Target, a DUF1273 family protein from a Clostridia bacterium: MIITFFGHSDFVSTPEVKGRLSEIIEESAKAGELTLYFGGYGNFDEFAFSVANSLKHKTRARHIFVTPYITESYEKNHLSYIKESYDGILYPPLEGVPYRFAISARNKWLVENSDLIVFFVRRRFGGAYTAYLHAKKKGKQIINLCNFSKTE

Starting design, a 70-residue minibinder: MWEIEKIEGDRVYVRLRYKGLTLPVLFSREGGTSEVRYESGSAKKILSREFRRELRRVRREAIAEAERRQ

In silico complex, binder last:
Amino acid sequence: MIITFFGHSDFVSTPEVKGRLSEIIEESAKAGELTLYFGGYGNFDEFAFSVANSLKHKTRARHIFVTPYITESYEKNHLSYIKESYDGILYPPLEGVPYRFAISARNKWLVENSDLIVFFVRRRFGGAYTAYLHAKKKGKQIINLCNFSKTE
Amino acid sequence: MWEIEKIEGDRVYVRLRYKGLTLPVLFSREGGTSEVRYESGSAKKILSREFRRELRRVRREAIAEAERRQ
Repeated sequence: MIITFFGHSDFVSTPEVKGRLSEIIEESAKAGELTLYFGGYGNFDEFAFSVANSLKHKTRARHIFVTPYITESYEKNHLSYIKESYDGILYPPLEGVPYRFAISARNKWLVENSDLIVFFVRRRFGGAYTAYLHAKKKGKQIINLCNFSKTE
Repeated sequence: MWEIEKIEGDRVYVRLRYKGLTLPVLFSREGGTSEVRYESGSAKKILSREFRRELRRVRREAIAEAERRQ
């Protein structure tokens, strides 16, 4: 089973959200081999990695960082986000995509190549919301850990 | 420097030597993916643009060799 995570970059965790995410990861590990894909972007991704890493002794999940194109800007600005406790790095087939779309193309690849997508999306804009709409369009299994805001 | 360890259908398993590292690599032909596994904290070397260029070259060569063996 493959799970990936999308949430707003300004995410702030609560004990309730932590508990729900922990249950999802542990339950998924019972069904067989578990692989977790991480994009390394934003507070929710960092939170999900922290939770997943704390459970690794139970789940034995493979933690895989899925990279966008490695641009000069990415090398300079984003390599510090790379965790030394990933099990591997996956390079998706993004060669035909213009550099300015590298992150959105990687996010689309994650949605299409995961079995379950766990969201923390409450605003109807931004990269996480775009991933949410794509996941719905593709009929993917989705769990959103919050409710959408009433307006927007 | 690289060598094929095994070929299993769509998957080509490669041992890649790069800047003092020996890296297990899995190329998936139909999916177009490359997965690099490591046991030490060498992620920075393998996320560089230089390594990505090397990985693309190795992928092309390894897949061509795997096809020749079939």

The site centred on the target strand running from G88 to Y91. Binder S34 and V36 paired with it through backbone hydrogen bonds, and binder E35 formed a salt bridge with target R62. The following binder loop lay against target F65, L79, I82 and I89, while the binder helix covered target Y91 and reached the stretch from Y69 to E75. All structures and effects reported here came from computational modelling and, although plausible, have not been checked by experiment. Each mutant was built on, and compared with, the best design so far.

The first mutant, F51→I, replaced a phenylalanine in the binder helix that rested against target Y91. The predicted effect was strongly negative. I51 only grazed the tyrosine, suggesting that a shorter, branched side chain could not reproduce the packing of the phenyl ring.

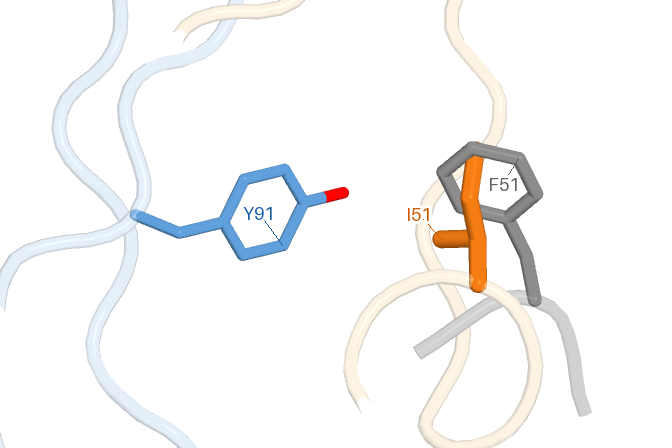
F51→I beside target Y91, with the old side chain in gray, the new one in orange and target residues in blue. Here and below, any dashes link polar atoms that lie close in one sampled model; a bond that most other predictions lack is treated as absent in the text.

In S48→K + R49→I + F51→W + L55→Y, the original F51 and L55 both leaned on target Y91, and S48 skimmed target I70 and E75. R49 lay along target I70, T71 and E72 and held E75 by a salt bridge and a backbone hydrogen bond. This combination had a large negative predicted effect, and no reliable complex was obtained. Loss of the charge pair and crowding around target Y91 were both possible causes.

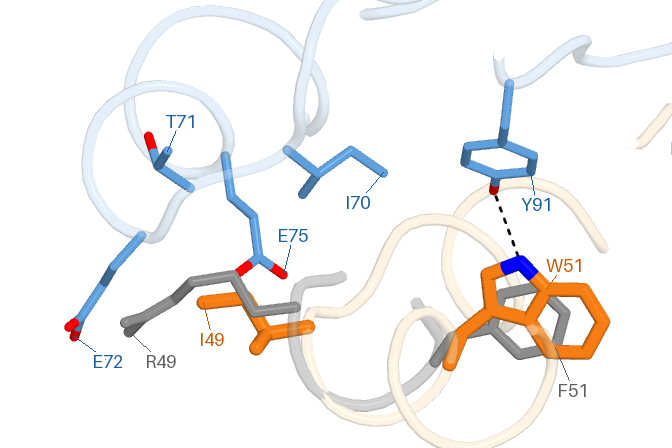
R49→I and F51→W with target I70, T71, E72, E75 and Y91.

F51→Y added just a hydroxyl to the ring that contacted target Y91. Here the predicted effect was sharply negative, and the binder could not be placed with confidence. Aromatic character alone was evidently insufficient; the position may have had no room, or no partner, for a polar tip.

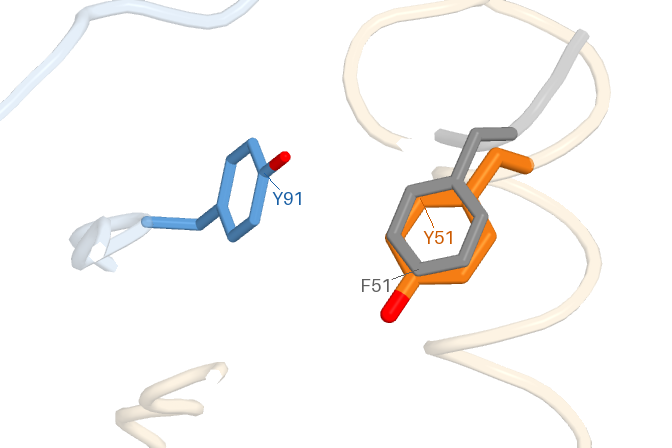
F51→Y next to target Y91.

G32→N + S34→T + E35→Q + L47→M altered the pairing strand and the loop. G32 had brushed target Y91 to P93, S34 had paired with target Y91, E35 had bridged to target R62, and L47 had nestled among target F65, L79, I82 and I89. The predicted effect was heavily negative. N32 reached target P93 and T34 kept the pairing, but Q35 traded the salt bridge for contact with target I64, and M47 retained only target I82 and I89. Binder F51 also came away from target Y91. These losses probably outweighed the gains, although no single substitution could be blamed.

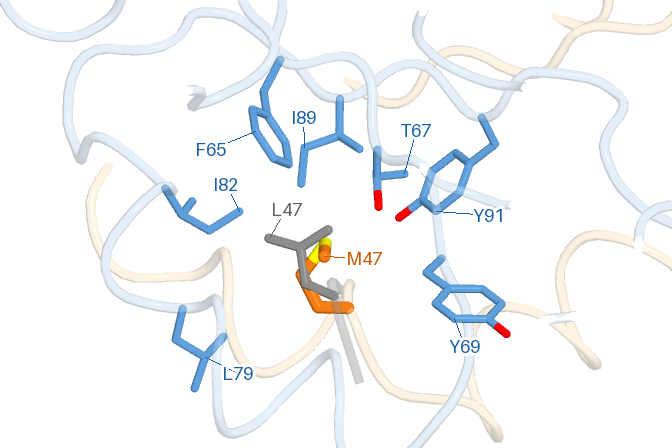
L47→M among target F65, T67, Y69, L79, I82, I89 and Y91.

E35→Y placed an aromatic ring where the binder's glutamate had paired with target R62. A large negative effect was predicted, with no dependable binding mode. Tyrosine lacks the negative charge that complements arginine, which was the likeliest explanation.

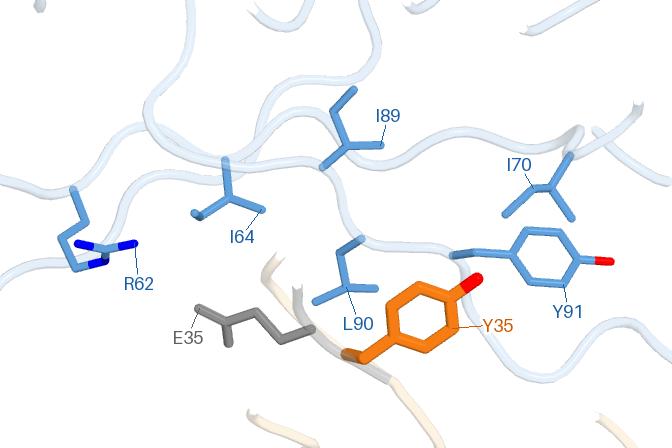
E35→Y with target R62, I64, I70, I89, L90 and Y91.

S34→G removed the side chain from a residue whose backbone was hydrogen bonded to target Y91. The predicted effect was strongly negative. The backbone pairing survived and minor contacts appeared elsewhere, but binder L47 lost target F65 and binder R49 lost target I70. Glycine is flexible and a poor strand former, so it may have loosened the segment that positioned the rest of the interface.

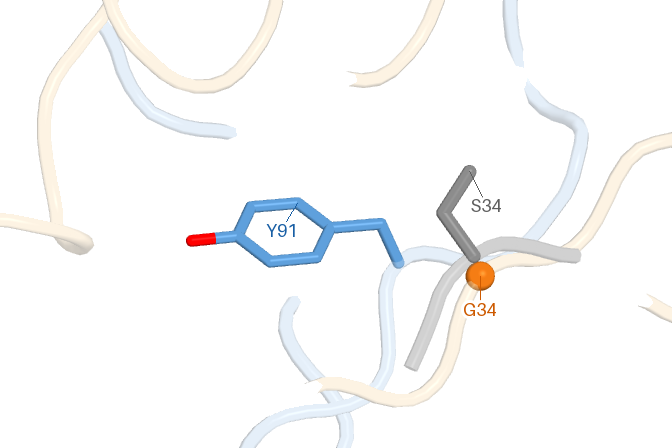
S34→G opposite target Y91.

S34→A + V36→I + L47→F + F51→Q changed the residues pairing with target Y91 and I89, the leucine in the target's hydrophobic patch, and the ring against target Y91. Their joint predicted effect was severely negative, and the model settled on no trustworthy arrangement. Extra bulk at position 47 or a polar group at position 51 could have disrupted the nonpolar contact surface.

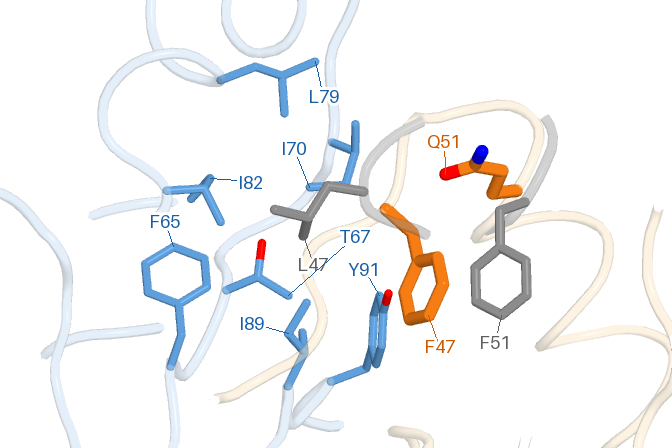
L47→F and F51→Q, overlaid on the earlier design's pose, with target F65, L79, I82, I89 and Y91.

V36→A shortened a strand residue that paired with target I89 and pressed its side chain against target Y91. For this mutant the predicted effect was strongly negative. A36 preserved the backbone bond but no longer reached the tyrosine, and a new contact there from binder R52 did not compensate. Valine probably supplied both nonpolar packing and a preference for strand geometry.

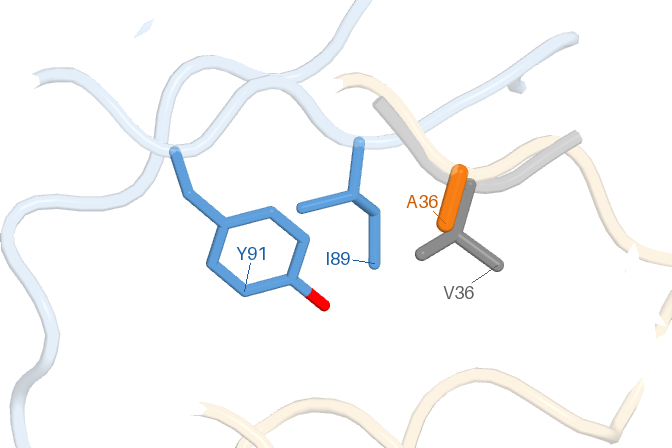
V36→A with target I89 and Y91.

R52→N replaced a long, charged helix residue that lay against target Y69 and I70. The predicted effect was positive, and this mutant became the best design so far. N52 made only glancing contact with target I70 and Y91, so the contacts did not explain the gain. The arginine may simply have been an awkward fit at this edge of the site.

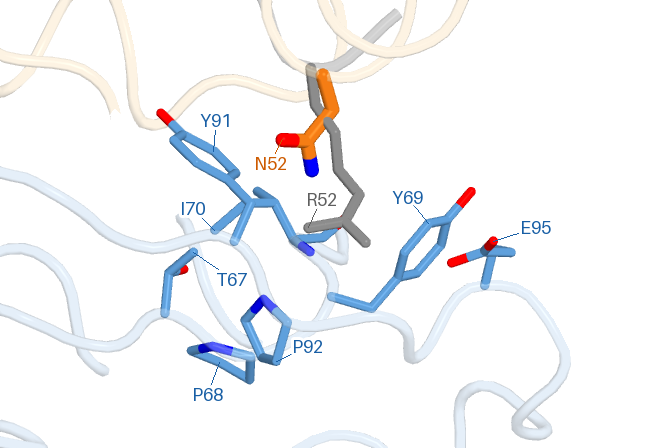
R52→N near target Y69, I70, Y91, P92 and E95.

E35→R + S40→D + A43→R + R56→E changed the charge at each position. E35 had paired with target R62, S40 had skimmed target E84, A43 had touched target I82, and R56 had rested on target E95. The predicted effect was strongly negative, with no credible placement of the binder. R35, D40 and E56 would each have faced a like charge on the target, making repulsion a plausible cause.

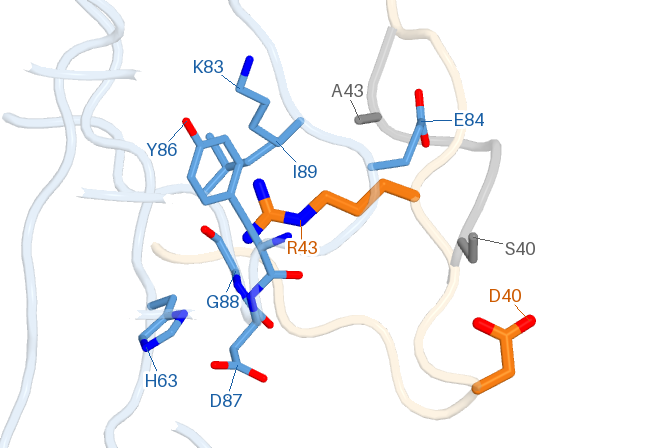
A43→R and S40→D, overlaid on the earlier design's pose, near target K83, E84, Y86, D87 and I89.

In T33→E + A43→H + S48→Y + F51→V, the outgoing T33 sat against target L90 and W109, A43 against target I82 and F51 against target Y91, while S48 lay near target I70 and E75. The predicted effect was large and negative, and the binder's position became uncertain. Judging from F51→I, losing the phenyl ring might have sufficed, though a charge beside target L90 and W109 could have added to the cost.

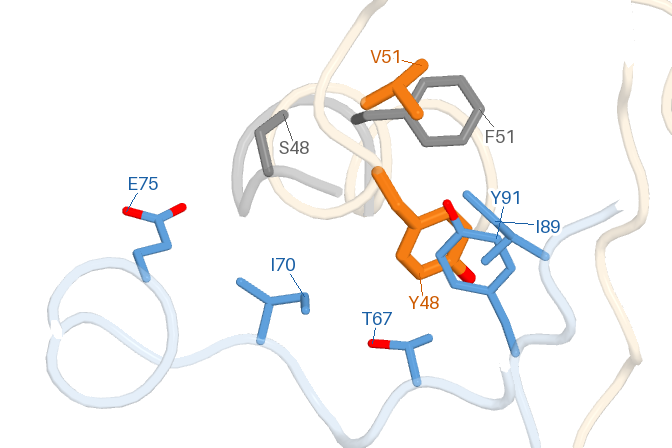
S48→Y and F51→V, overlaid on the earlier design's pose, with target T67, I70, E75, I89 and Y91.

T33→H + G41→P + A43→S + N52→R included a return to arginine at position 52. Beforehand, T33 touched target L90 and W109, G41 had no lasting contact, A43 met target I82, and N52 grazed target I70 and Y91. Together they had a strongly negative predicted effect. H33 kept the threonine's partners and R52 lay against target I70 and Y91, but S43 made only faint contacts and binder R49 slipped off target I70 and T71. Binder R37 also approached the like-charged target R62. The reversion probably accounted for some of the decline, with the remainder unresolved.

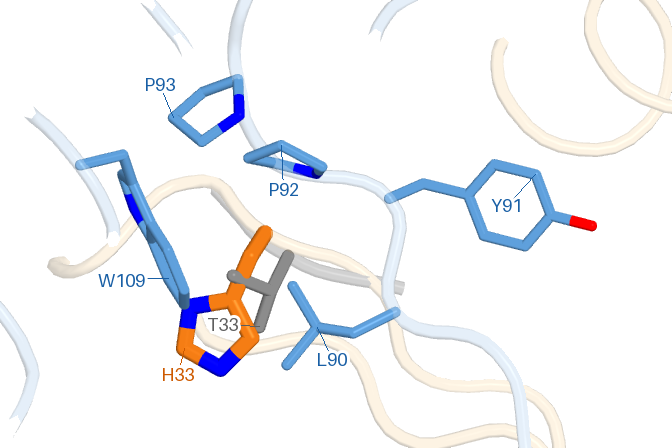
T33→H with target L90, Y91, P92, P93 and W109.

G31→V + V36→I + Y38→S + G41→K involved two glycines with little or no target contact, the valine touching target I89 and Y91, and a tyrosine that covered target Y86, G88 and I89 and hydrogen bonded to the backbone of target K83. The predicted effect was negative. I36 stayed paired with target I89 but lost Y91, and S38 scarcely reached the target. Binder S40 gained hydrogen bonds to the backbone of target Y86, which apparently did not offset the thinner packing.

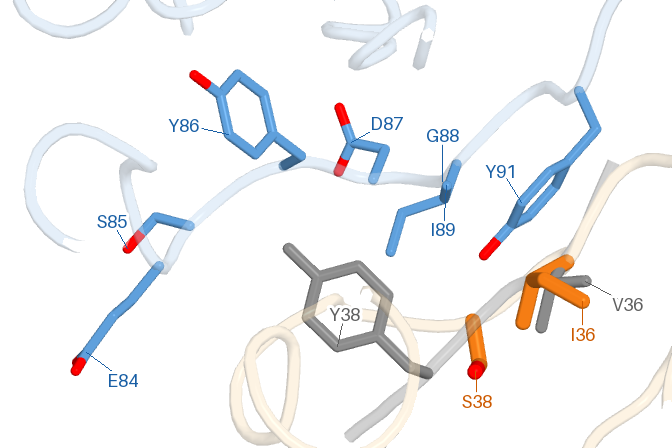
Y38→S and V36→I along target E84 to I89 and Y91.

R37→K + Y38→V + A43→M + E54→V replaced an arginine that skimmed target D87 and G88, the same tyrosine over target Y86, G88 and I89, the alanine on target I82, and a glutamate with no persistent contact. A positive effect was predicted, and all four substitutions joined N52 in the best design so far. V38 formed a backbone hydrogen bond with target D87 and fitted against target D87, G88 and I89. M43 extended to target F65, E84, Y86 and I89, with a backbone hydrogen bond to E84, while positions 37 and 54 gained no contacts. The smaller valine may have extended the strand pairing and left room for methionine, but the individual contributions were not isolated.

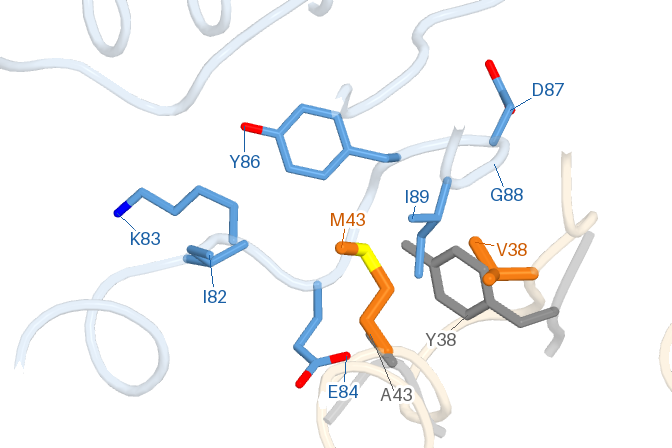
Y38→V and A43→M with target I82, K83, E84, Y86, D87, G88 and I89.

M43→Y exchanged the methionine contacting target F65, E84, Y86 and I89 for an aromatic residue. Its predicted effect was negative. Y43 touched target I82, K83, E84 and I89 and hydrogen bonded to the I82 backbone, but lost target F65 and Y86. A flexible, nonpolar chain probably reached into this recess better than a rigid ring.

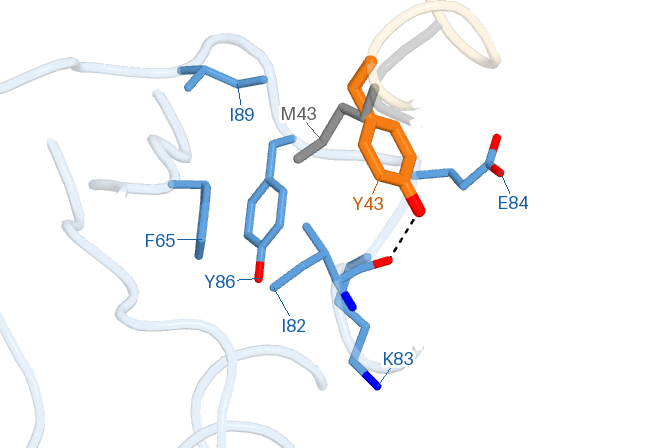
M43→Y among target F65, I82, K83, E84, Y86 and I89.

E35→F put a wholly nonpolar ring in place of the salt-bridge partner of target R62. The predicted effect was strongly negative, and no well-defined complex emerged. As with tyrosine, a hydrophobic surface did not appear to substitute for the charge pair.

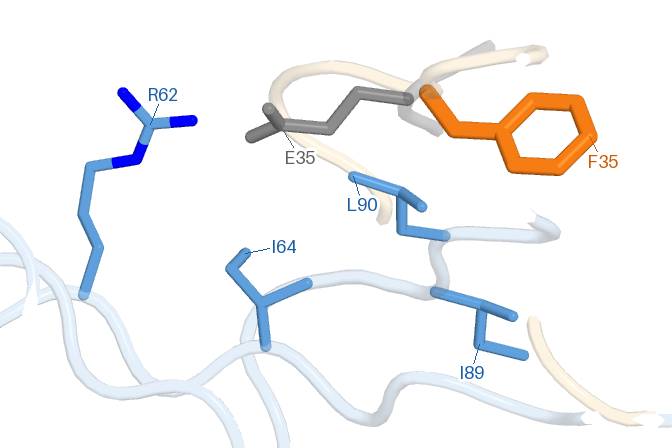
E35→F with target R62, I64, I89 and L90.

E35→K reversed the charge facing target R62. This had a large negative predicted effect and left the binding mode undetermined. Lysine would be expected to repel the arginine, but since uncharged replacements had also fared poorly, the missing acidic group was the likelier common cause.

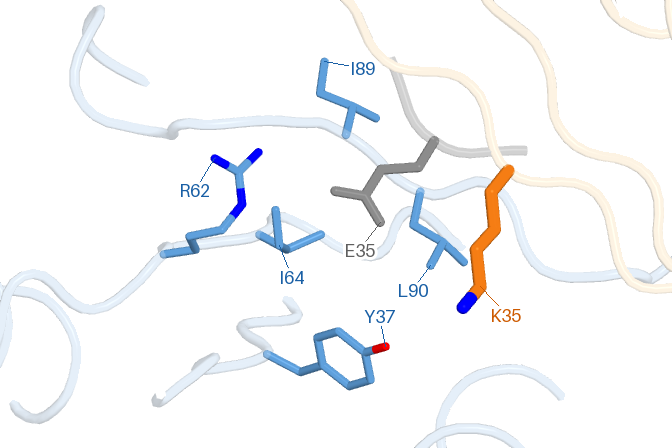
E35→K with target Y37, R62, I64, I89 and L90.

V38→K lengthened and charged the residue that paired with target D87 and sat against target G88 and I89. The predicted effect was negative. K38 kept the backbone pairing and gained a salt bridge and a hydrogen bond with target E84, but it left target G88 and I89, and binder M43 lost target F65. The new, probably exposed charge pair seemed to be worth less than the packing it displaced.

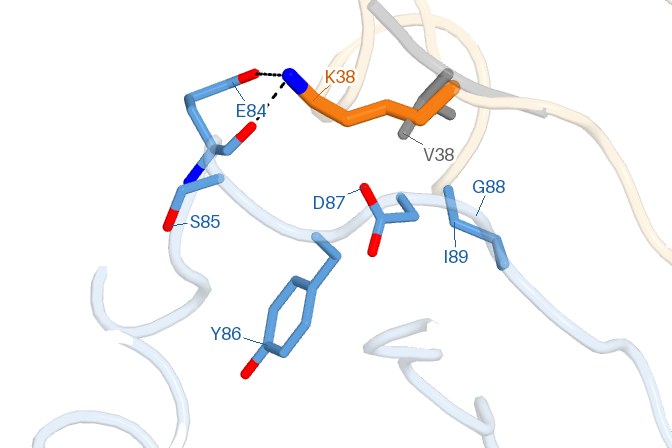
V38→K beside target E84, S85, Y86, D87, G88 and I89.

The best design overall carried R37→K + Y38→V + A43→M + R52→N + E54→V. Relative to the start, the predicted effect was strongly positive, and the interface was modelled with confidence.

Final design: MWEIEKIEGDRVYVRLRYKGLTLPVLFSREGGTSEVKVESGSMKKILSREFNRVLRRVRREAIAEAERRQ

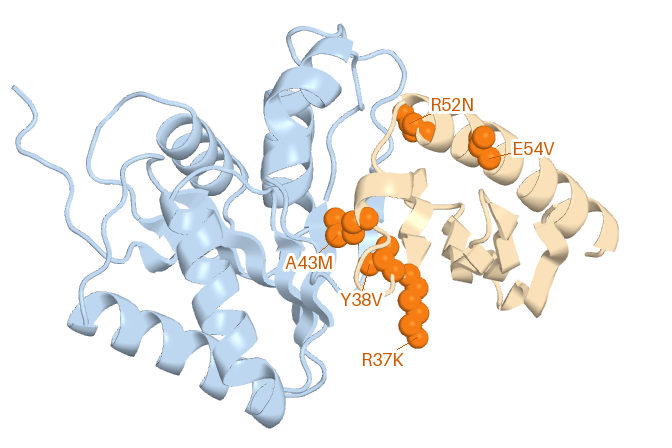
The whole final complex, with the target in pale blue, the binder in pale orange and side chains that differ from the start as orange spheres.

The predictions favored a binder whose strand paired with target Y91, I89 and D87 through positions 34, 36 and 38, with serine rather than glycine at 34 and compact valines at 36 and 38. They also favored glutamate at 35 opposite target R62, phenylalanine at 51 against target Y91, methionine at 43 reaching target F65 and Y86, and asparagine over arginine at 52. Binder L47 in the hydrophobic patch, R49 against target E75, T33 on target L90 and W109, and L55 on target Y91 completed the main contacts, although none was varied alone. The changes to avoid, by these predictions, were removing the acid at 35, altering the ring at 51, shortening the side chain at 36, and trading nonpolar packing at 38 or 43 for polar contacts at the rim.